# Reading a nanobody's interface with a Shewanella response regulator

Our target was a response regulator from Shewanella, possibly a single domain of it: MSKKILRIIIADKKHENRLCIEKQLNSLGYFRIITTASFAEASRLAQVENFQVGLVIIEESLIHTEHFNQLRTQSATPNILVYRTQMFTTWDQTLIGLPDIEALRTVMSNF

Our starting binder was a 120-residue nanobody: QVQLQESGGGLVQAGGSLRLSCAASGSISSIKYMGWYRQAPGKEREFVAGITNGSGTVYADSVKGRFTISRDNDTVYLQMNSLKPEDTAVYYCAASNLFLFGTDRFFDYWGQGTQVTVSS

The two are predicted to dock like this:
Amino acid sequence: MSKKILRIIIADKKHENRLCIEKQLNSLGYFRIITTASFAEASRLAQVENFQVGLVIIEESLIHTEHFNQLRTQSATPNILVYRTQMFTTWDQTLIGLPDIEALRTVMSNF
Amino acid sequence: QVQLQESGGGLVQAGGSLRLSCAASGSISSIKYMGWYRQAPGKEREFVAGITNGSGTVYADSVKGRFTISRDNDTVYLQMNSLKPEDTAVYYCAASNLFLFGTDRFFDYWGQGTQVTVSS
């Protein structure tokens, strides 16, 4: 698919994280973005007939192994990026473990 | 199934260089991401570097500028320059049909590891 029409789902419990990743994808030219706080919602959206999702970006703590294996094995399986956030016990809790713009650029270079 | 075999580890003095190789064999067409991880004694396994099937690369901050990951067909390389005693660890190659960032979960395949020892 061309990058202009690629549909992307972002799944993370924290709105701040979803917004951060969305803004970075927007800067890379990707605007067809759905965000959710729920793995079940992300999985359901990725399986909707005639709604071709090209990429699911998901924070690993949301993942339920059983449902994740189902998502991975669908015949029209989207590409999946998994990331892990980790909160440090420091003054600044931001930006830990989120994919940065270069990581996203690297992944998006495959589309 | 995919098999991963690391090679190139060894003993080197601080400031020296080593080049690790990870040869992938088997049903490799589905692999989207390969990475290097390392584990020092008494520490958790940590991310070192990764490469996508599109040759995009990602590095841990602790190795940026010193390590370079590259790929030639089904073999992934890690060039390690300016080695420090803190780089001493067992280095593991891993592969996934997912794109992975900062996590060692959901890798489908792991190599057996190769020891890197950097003496002071």
């Amino acid at each position: 698919m061309s990058k202009k029409i690629l549909r992307i789902i972002i799944a993370d419990k924290k709105h701040e994280n979803r917004l951060c990743i969305e803004k970075q994808l927007n800067s890379l030219g990707y605007f067809r973005i759905i965000t959710t706080a729920s793995f079940a919602e992300a999985s359901r959206l990725a399986q909707v007939e005639n709604f071709q999702v090209g990429l699911v970006i998901i924070e690993e703590s949301l993942i339920h192994t059983e449902h994740f294996n189902q998502l991975r094995t669908q015949s029209a399986t989207p590409n999946i990026l998994v990331y892990r956030t980790q909160m440090f016990t420091t003054w600044d809790q931001t930006l830990i473990g989120l994919p940065d713009i270069e990581a996203l650029r690297t992944v998006m270079s495959n589309f | 199934q995919v098999q991963l075999q690391e090679s190139g580890g060894g003993l080197v003095q601080a400031g020296g260089s080593l080049r690790l190789s990870c040869a992938a064999s088997g049903s490799i067409s589905s692999i989207k991401y390969m990475g290097w991880y390392r584990q020092a004694p008494g520490k958790e396994r940590e991310f070192v570097a990764g490469i996508t099937n599109g040759s995009g690369t990602v590095y841990a901050d602790s190795v940026k500028g010193r390590f370079t990951i590259s790929r030639d067909n089904d073999t992934v390389y890690l060039q390690m320059n300016s080695l420090k005693p803190e780089d001493t660890a067992v280095y593991y190659c891993a592969a996934s049909n997912l794109f992975l960032f900062g996590t060692d979960r959901f890798f489908d395949y792991w190599g057996q590891g190769t020891q890197v020892t950097v003496s002071s």

The site spanned target strand residues from N79 to Q86 and the neighboring helices. The binder's CDR3 lay along the strand, with F99 and F101 pairing backbone to backbone with it, while CDR2 met the target's T106 and N110. Numbering is sequential along each chain, without an antibody scheme, and every mutation is the binder's.

However plausible, these structures and binding effects were computed, never measured.

## G102Y

G102Y was expected to leave binding about as it was. The glycine's backbone had hydrogen-bonded to target R84; tyrosine instead packed against target G97, and CDR2's contacts rearranged. Gains and losses perhaps canceled, and we kept the starting design.

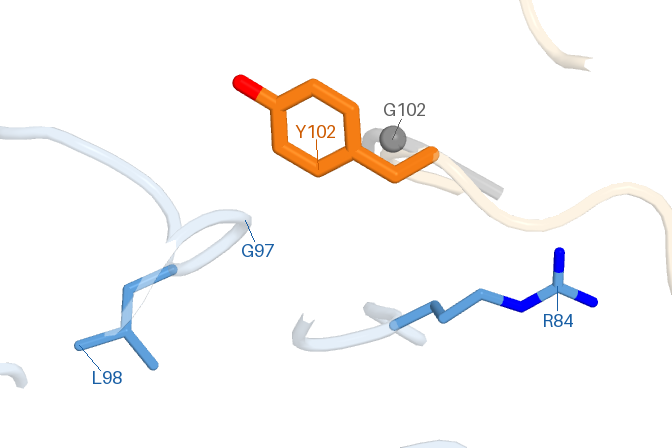
G102Y near target R84, G97 and L98, with the old side chain gray, the new one orange and target residues blue. These views use one predicted model apiece and draw its polar contacts as dashes; the description keeps to bonds found in a majority of the models.

## S96Y

With S96Y, predicted binding was greatly diminished. Serine had only grazed target R72, and with tyrosine the complex could not be modelled reliably. A large ring may simply not fit at this end of CDR3.

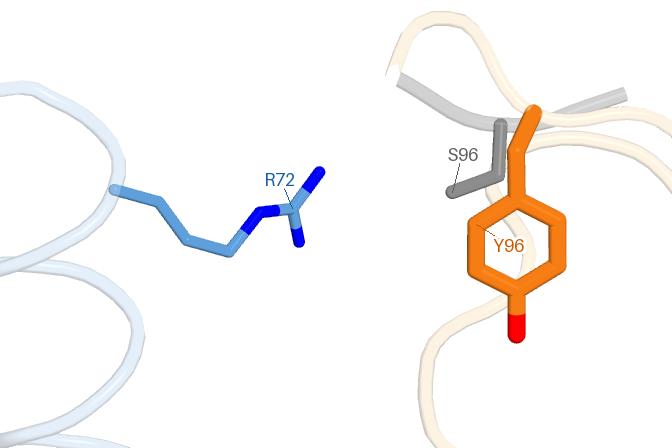
S96Y beside target R72.

## F101V/T103Y/R105H

Against the starting design, F101V/T103Y/R105H lowered predicted affinity, and the binder shifted. Valine kept the backbone pairing with target V82 but lost that with R84, along with packing on Y83 and A103. Tyrosine found no stable partner, where threonine had hydrogen-bonded to target E60. Histidine traded arginine's salt bridge to E60 for a hydrogen bond to target R84. Any of these could have contributed.

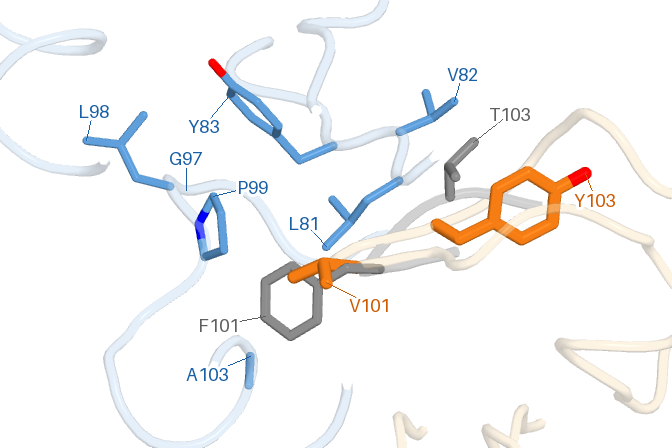
F101V and T103Y with target L81 to Y83, G97 to P99, and A103.

## F101L/T103Y/R105N

F101L/T103Y/R105N underperformed the starting design in predicted binding, again with a shifted pose. Leucine packed against target L81 and V107 but lost the backbone pairing. Tyrosine lay against target E60, V82 and R84 without threonine's hydrogen bond, and asparagine reduced the E60 salt bridge to a hydrogen bond. T103Y, common to both shifted candidates, was a suspect, though it was not isolated.

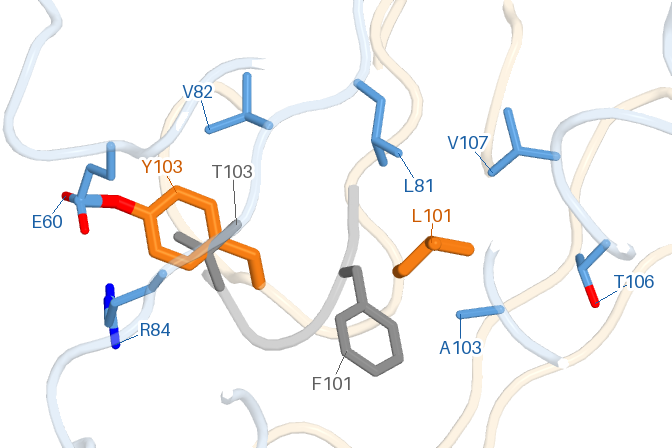
F101L and T103Y among target E60, L81, V82, R84, A103, T106 and V107.

## R105N

Alone, R105N was expected to make little difference to binding. Asparagine gave up the salt bridge but still packed against target E60 and hydrogen-bonded to it. A neutral polar partner apparently sufficed there, so this mutation alone was unlikely to explain the previous result. We stayed with the starting design.

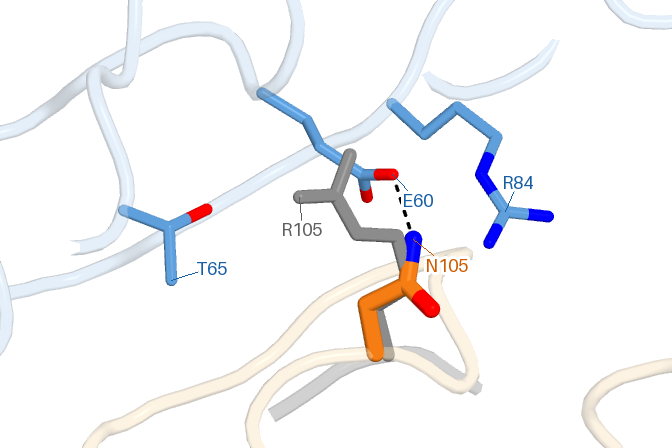
R105N near target E60, T65 and R84.

## T103R/R105T/F106Y

In the presence of T103R/R105T/F106Y, modelled binding fell sharply, and no dependable pose emerged. The set replaced both of the binder's polar partners for target E60 and added a hydroxyl to a ring that had rested on the hydrophobic target residues I63, F68 and V82. We could not separate those effects.

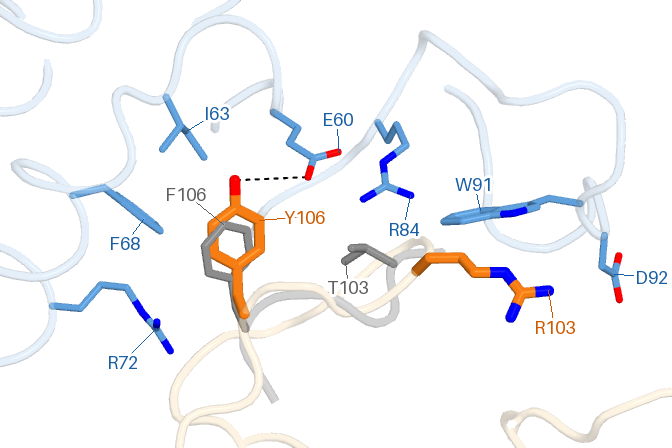
F106Y and T103R with target E60, I63, F68, R72, R84, W91 and D92.

## T52V/N97R/F106K

Relative to the starting design, T52V/N97R/F106K cut predicted affinity severely and left the binder's placement uncertain. Valine lacked the hydroxyl that had bonded to target N110. Arginine put a positive charge where asparagine had bonded to target R72, itself positive, and lysine brought charge to the hydrophobic patch around target F68. Each was a plausible liability.

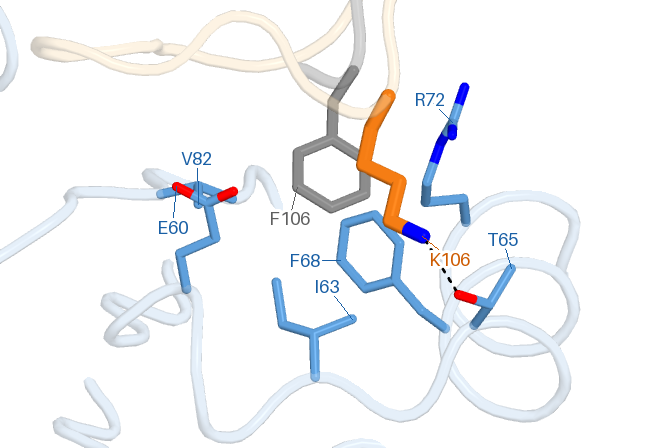
F106K near target E60, I63, T65, F68, R72 and V82.

## N53Q

N53Q roughly matched the starting design in predicted binding and was not kept. Both amides only brushed target N110, so the extra methylene seemed to change little.

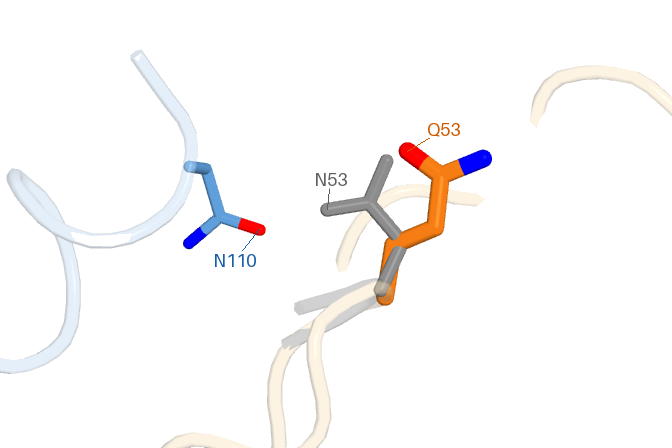
N53Q beside target N110.

## N53Y/F99E/F101Y

N53Y/F99E/F101Y was expected to weaken binding greatly, and it gave no trustworthy pose. Position 53 had been peripheral, but F99 had packed against target residues including I80, L81 and V107, and F101 against Y83, P99 and A103. Burying a carboxylate in such surroundings is costly, making F99E a likely contributor, though the tyrosines could also have mattered.

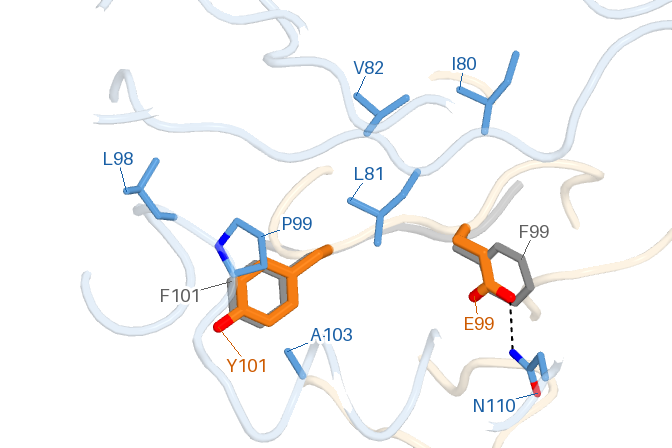
F101Y and F99E with target I80 to V82, L98, P99, A103 and N110.

## S96D

With S96D, predicted binding was diminished. Aspartate did form a salt bridge with target R72, which serine had hardly reached, but the binder's F101 lost its packing against target Y83 and L98. Perhaps the larger side chain nudged the loop, as tyrosine may have done more severely. A new salt bridge did not guarantee a better design.

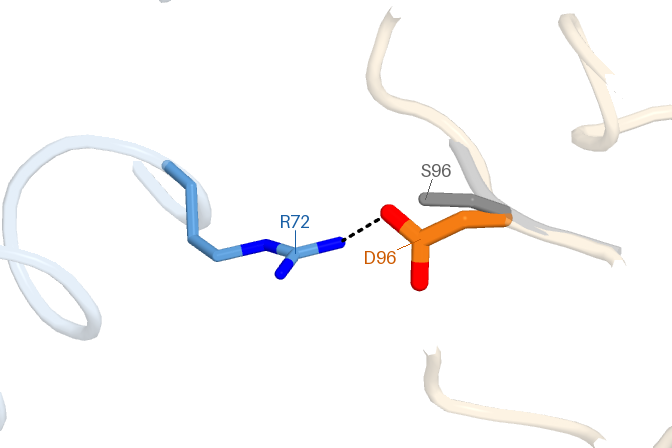
S96D beside target R72.

## G54R/L98I/G102Y

With the starting design as baseline, G54R/L98I/G102Y raised predicted affinity substantially and became the best design so far. Arginine packed against target N110, replacing glycine's backbone hydrogen bond. Isoleucine kept leucine's contacts with target F68, R72 and I80, and tyrosine exchanged the backbone bond to target R84 for packing on Q86 and G97.

Elsewhere, the binder's S96 now hydrogen-bonded to target R72, and F101 reached target L81 and V107, although some contacts were lost, including T52's bond to target N110. The loop may have seated better overall. G102Y alone had been neutral, so the gain presumably needed at least one of its companions.

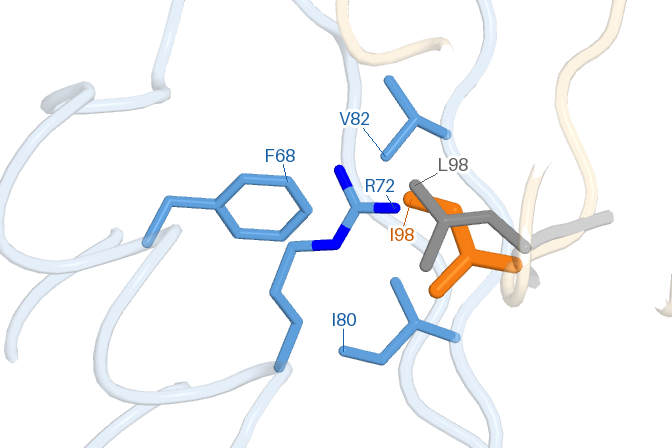
L98I against target F68, R72, I80 and V82.

## N97D

N97D outperformed that design in predicted binding. Asparagine's hydrogen bond to target R72 became a salt bridge, with no other contact changes apparent. Aspartate is nearly the same shape as asparagine, so it probably added a complementary charge without disturbing the loop. We carried it forward, with G54R/L98I/G102Y, as the best design so far.

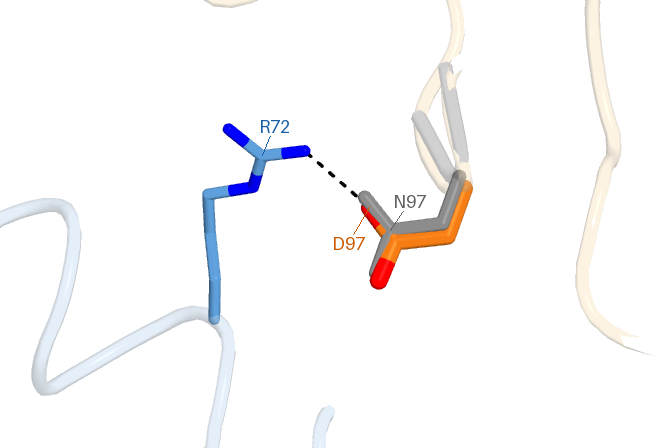
N97D beside target R72.

## T52S

T52S was expected to weaken binding greatly. Threonine had only skimmed target T106 and N110, and serine still skimmed N110. The binder's Y102 lost its packing on target P99, while T57 and V58 gained contacts with target T106. These small changes did not explain so large a drop.

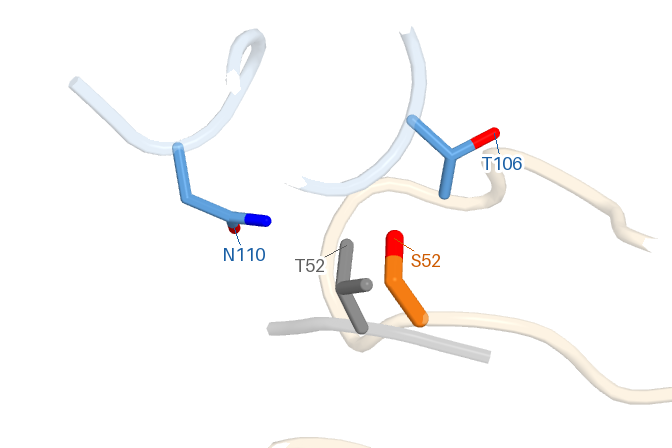
T52S near target T106 and N110.

## F101L

In the presence of F101L, predicted binding was essentially unaffected. Leucine kept phenylalanine's packing against target L81, Y83, P99, A103 and V107, and its backbone pairing with V82 and R84, while CDR2 regained some contacts. In this background, a sizeable hydrophobic side chain seemed enough, aromatic or not. The best design so far kept its phenylalanine.

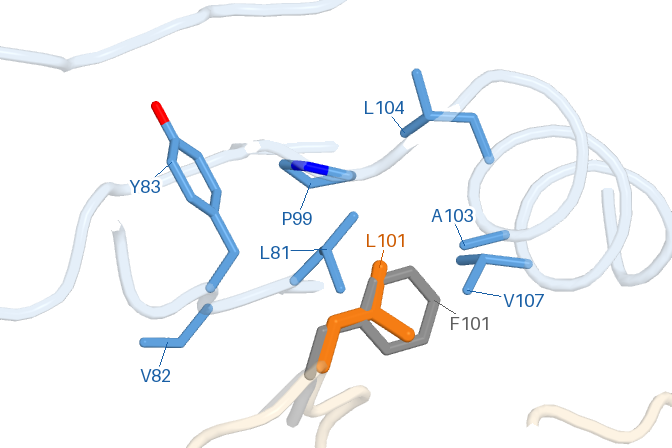
F101L among target L81 to Y83, P99, A103, L104 and V107.

## F99K/Y102M/T103Q

Against the best design so far, F99K/Y102M/T103Q lowered predicted affinity steeply, with no reliable pose. Lysine put a charge where phenylalanine had packed on target L81 and V107. Methionine replaced the ring against target Q86 and P99, and glutamine lengthened a hydrogen-bond partner of target E60. Both charges tried at position 99 had now accompanied a large loss, although neither was tested alone.

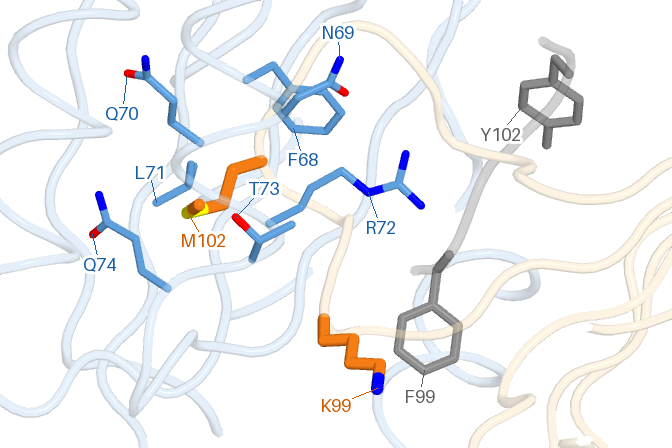
F99K and Y102M, with the variant laid onto the earlier design's pose and target F68 to Q74 drawn.

## D97E/F101S/F106Y

D97E/F101S/F106Y fell far short of the best design so far in predicted binding. Glutamate kept the charge but scarcely reached target R72, losing the salt bridge. Serine gave up all of phenylalanine's packing and retained backbone pairing only with target V82. Tyrosine still covered target I63, F68 and V82, though without the backbone bond to R72. The first two mutations looked the more costly, but that was an inference.

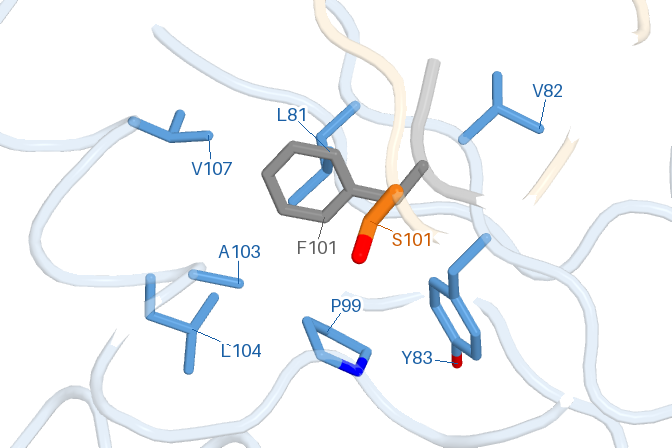
F101S among target L81 to Y83, P99, A103, L104 and V107.

## T57A

T57A was expected to weaken binding. Threonine and alanine both made only glancing contact with target T106, and the binder's distant Y102 lost its packing on target P99. The local contacts offered no clear explanation.

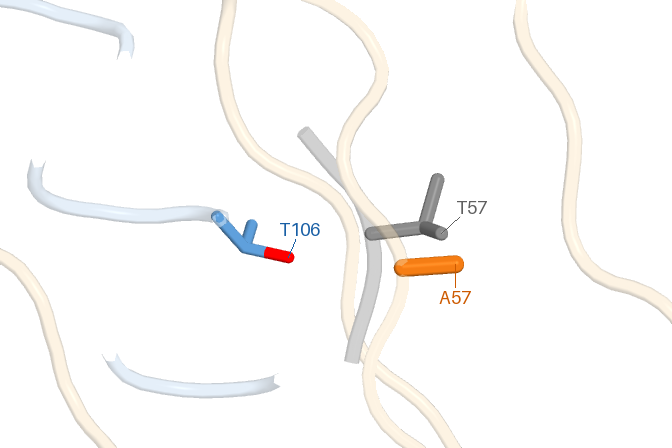
T57A beside target T106.

## G56P/Y102G/R105F

With G56P/Y102G/R105F, modelled binding was much diminished. Proline lost glycine's faint contact with target T106, and glycine at 102 gave up tyrosine's packing on target Q86 and P99. Phenylalanine packed against target E60, I63, F68 and V82 but could not form the salt bridge. The binder's K32, R54 and I98 also lost contacts, suggesting a wider disturbance that we could not assign to one mutation.

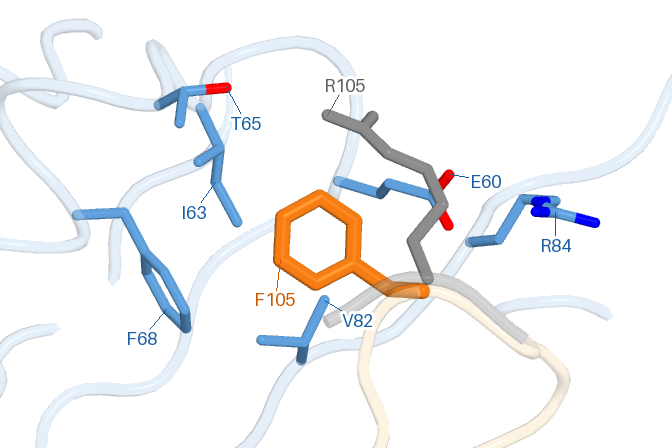
R105F near target E60, I63, T65, F68, V82 and R84.

## The final design

The best design overall carried G54R/N97D/L98I/G102Y. Its interface was modelled with confidence, and it was predicted to bind far better than the start.

Its sequence was: QVQLQESGGGLVQAGGSLRLSCAASGSISSIKYMGWYRQAPGKEREFVAGITNRSGTVYADSVKGRFTISRDNDTVYLQMNSLKPEDTAVYYCAASDIFLFYTDRFFDYWGQGTQVTVSS

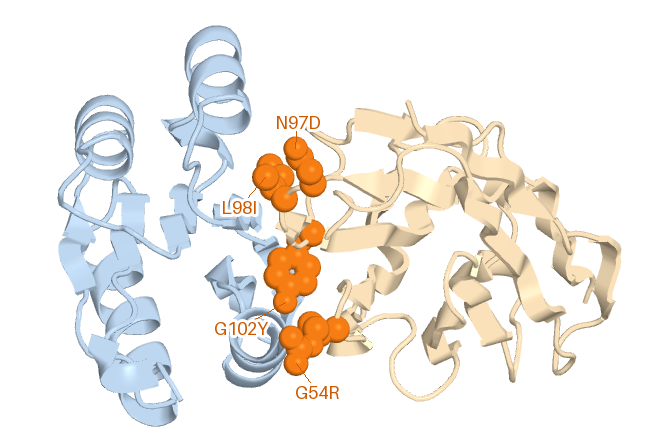
The whole final complex, with the target pale blue, the binder pale orange and side chains that differ from the start as orange spheres.

## What this target wants from a binder

The predictions favored a CDR3 that paired its backbone with target I80, V82 and R84 and covered the nearby hydrophobic surface. That meant isoleucine or leucine at binder position 98, phenylalanine at 99, phenylalanine or leucine at 101, and phenylalanine at 106 against target I63, F68 and V82. Candidates with charges at 99 or 106, or smaller residues at 101, fared poorly, though always alongside other mutations.

Around that core, the favored polar contacts were precisely placed. Target R72 was best met by aspartate at binder position 97 and serine at 96, supported by D108; tyrosine and aspartate at 96 were both disfavored. Target E60 was served by threonine at 103 and either arginine or asparagine at 105, while the binder's D104 paired with target R84.

Finally, the predictions favored R54, I98 and Y102 in the binder as a set, and argued against trimming its CDR2 threonines at 52 and 57, however lightly they touched the target.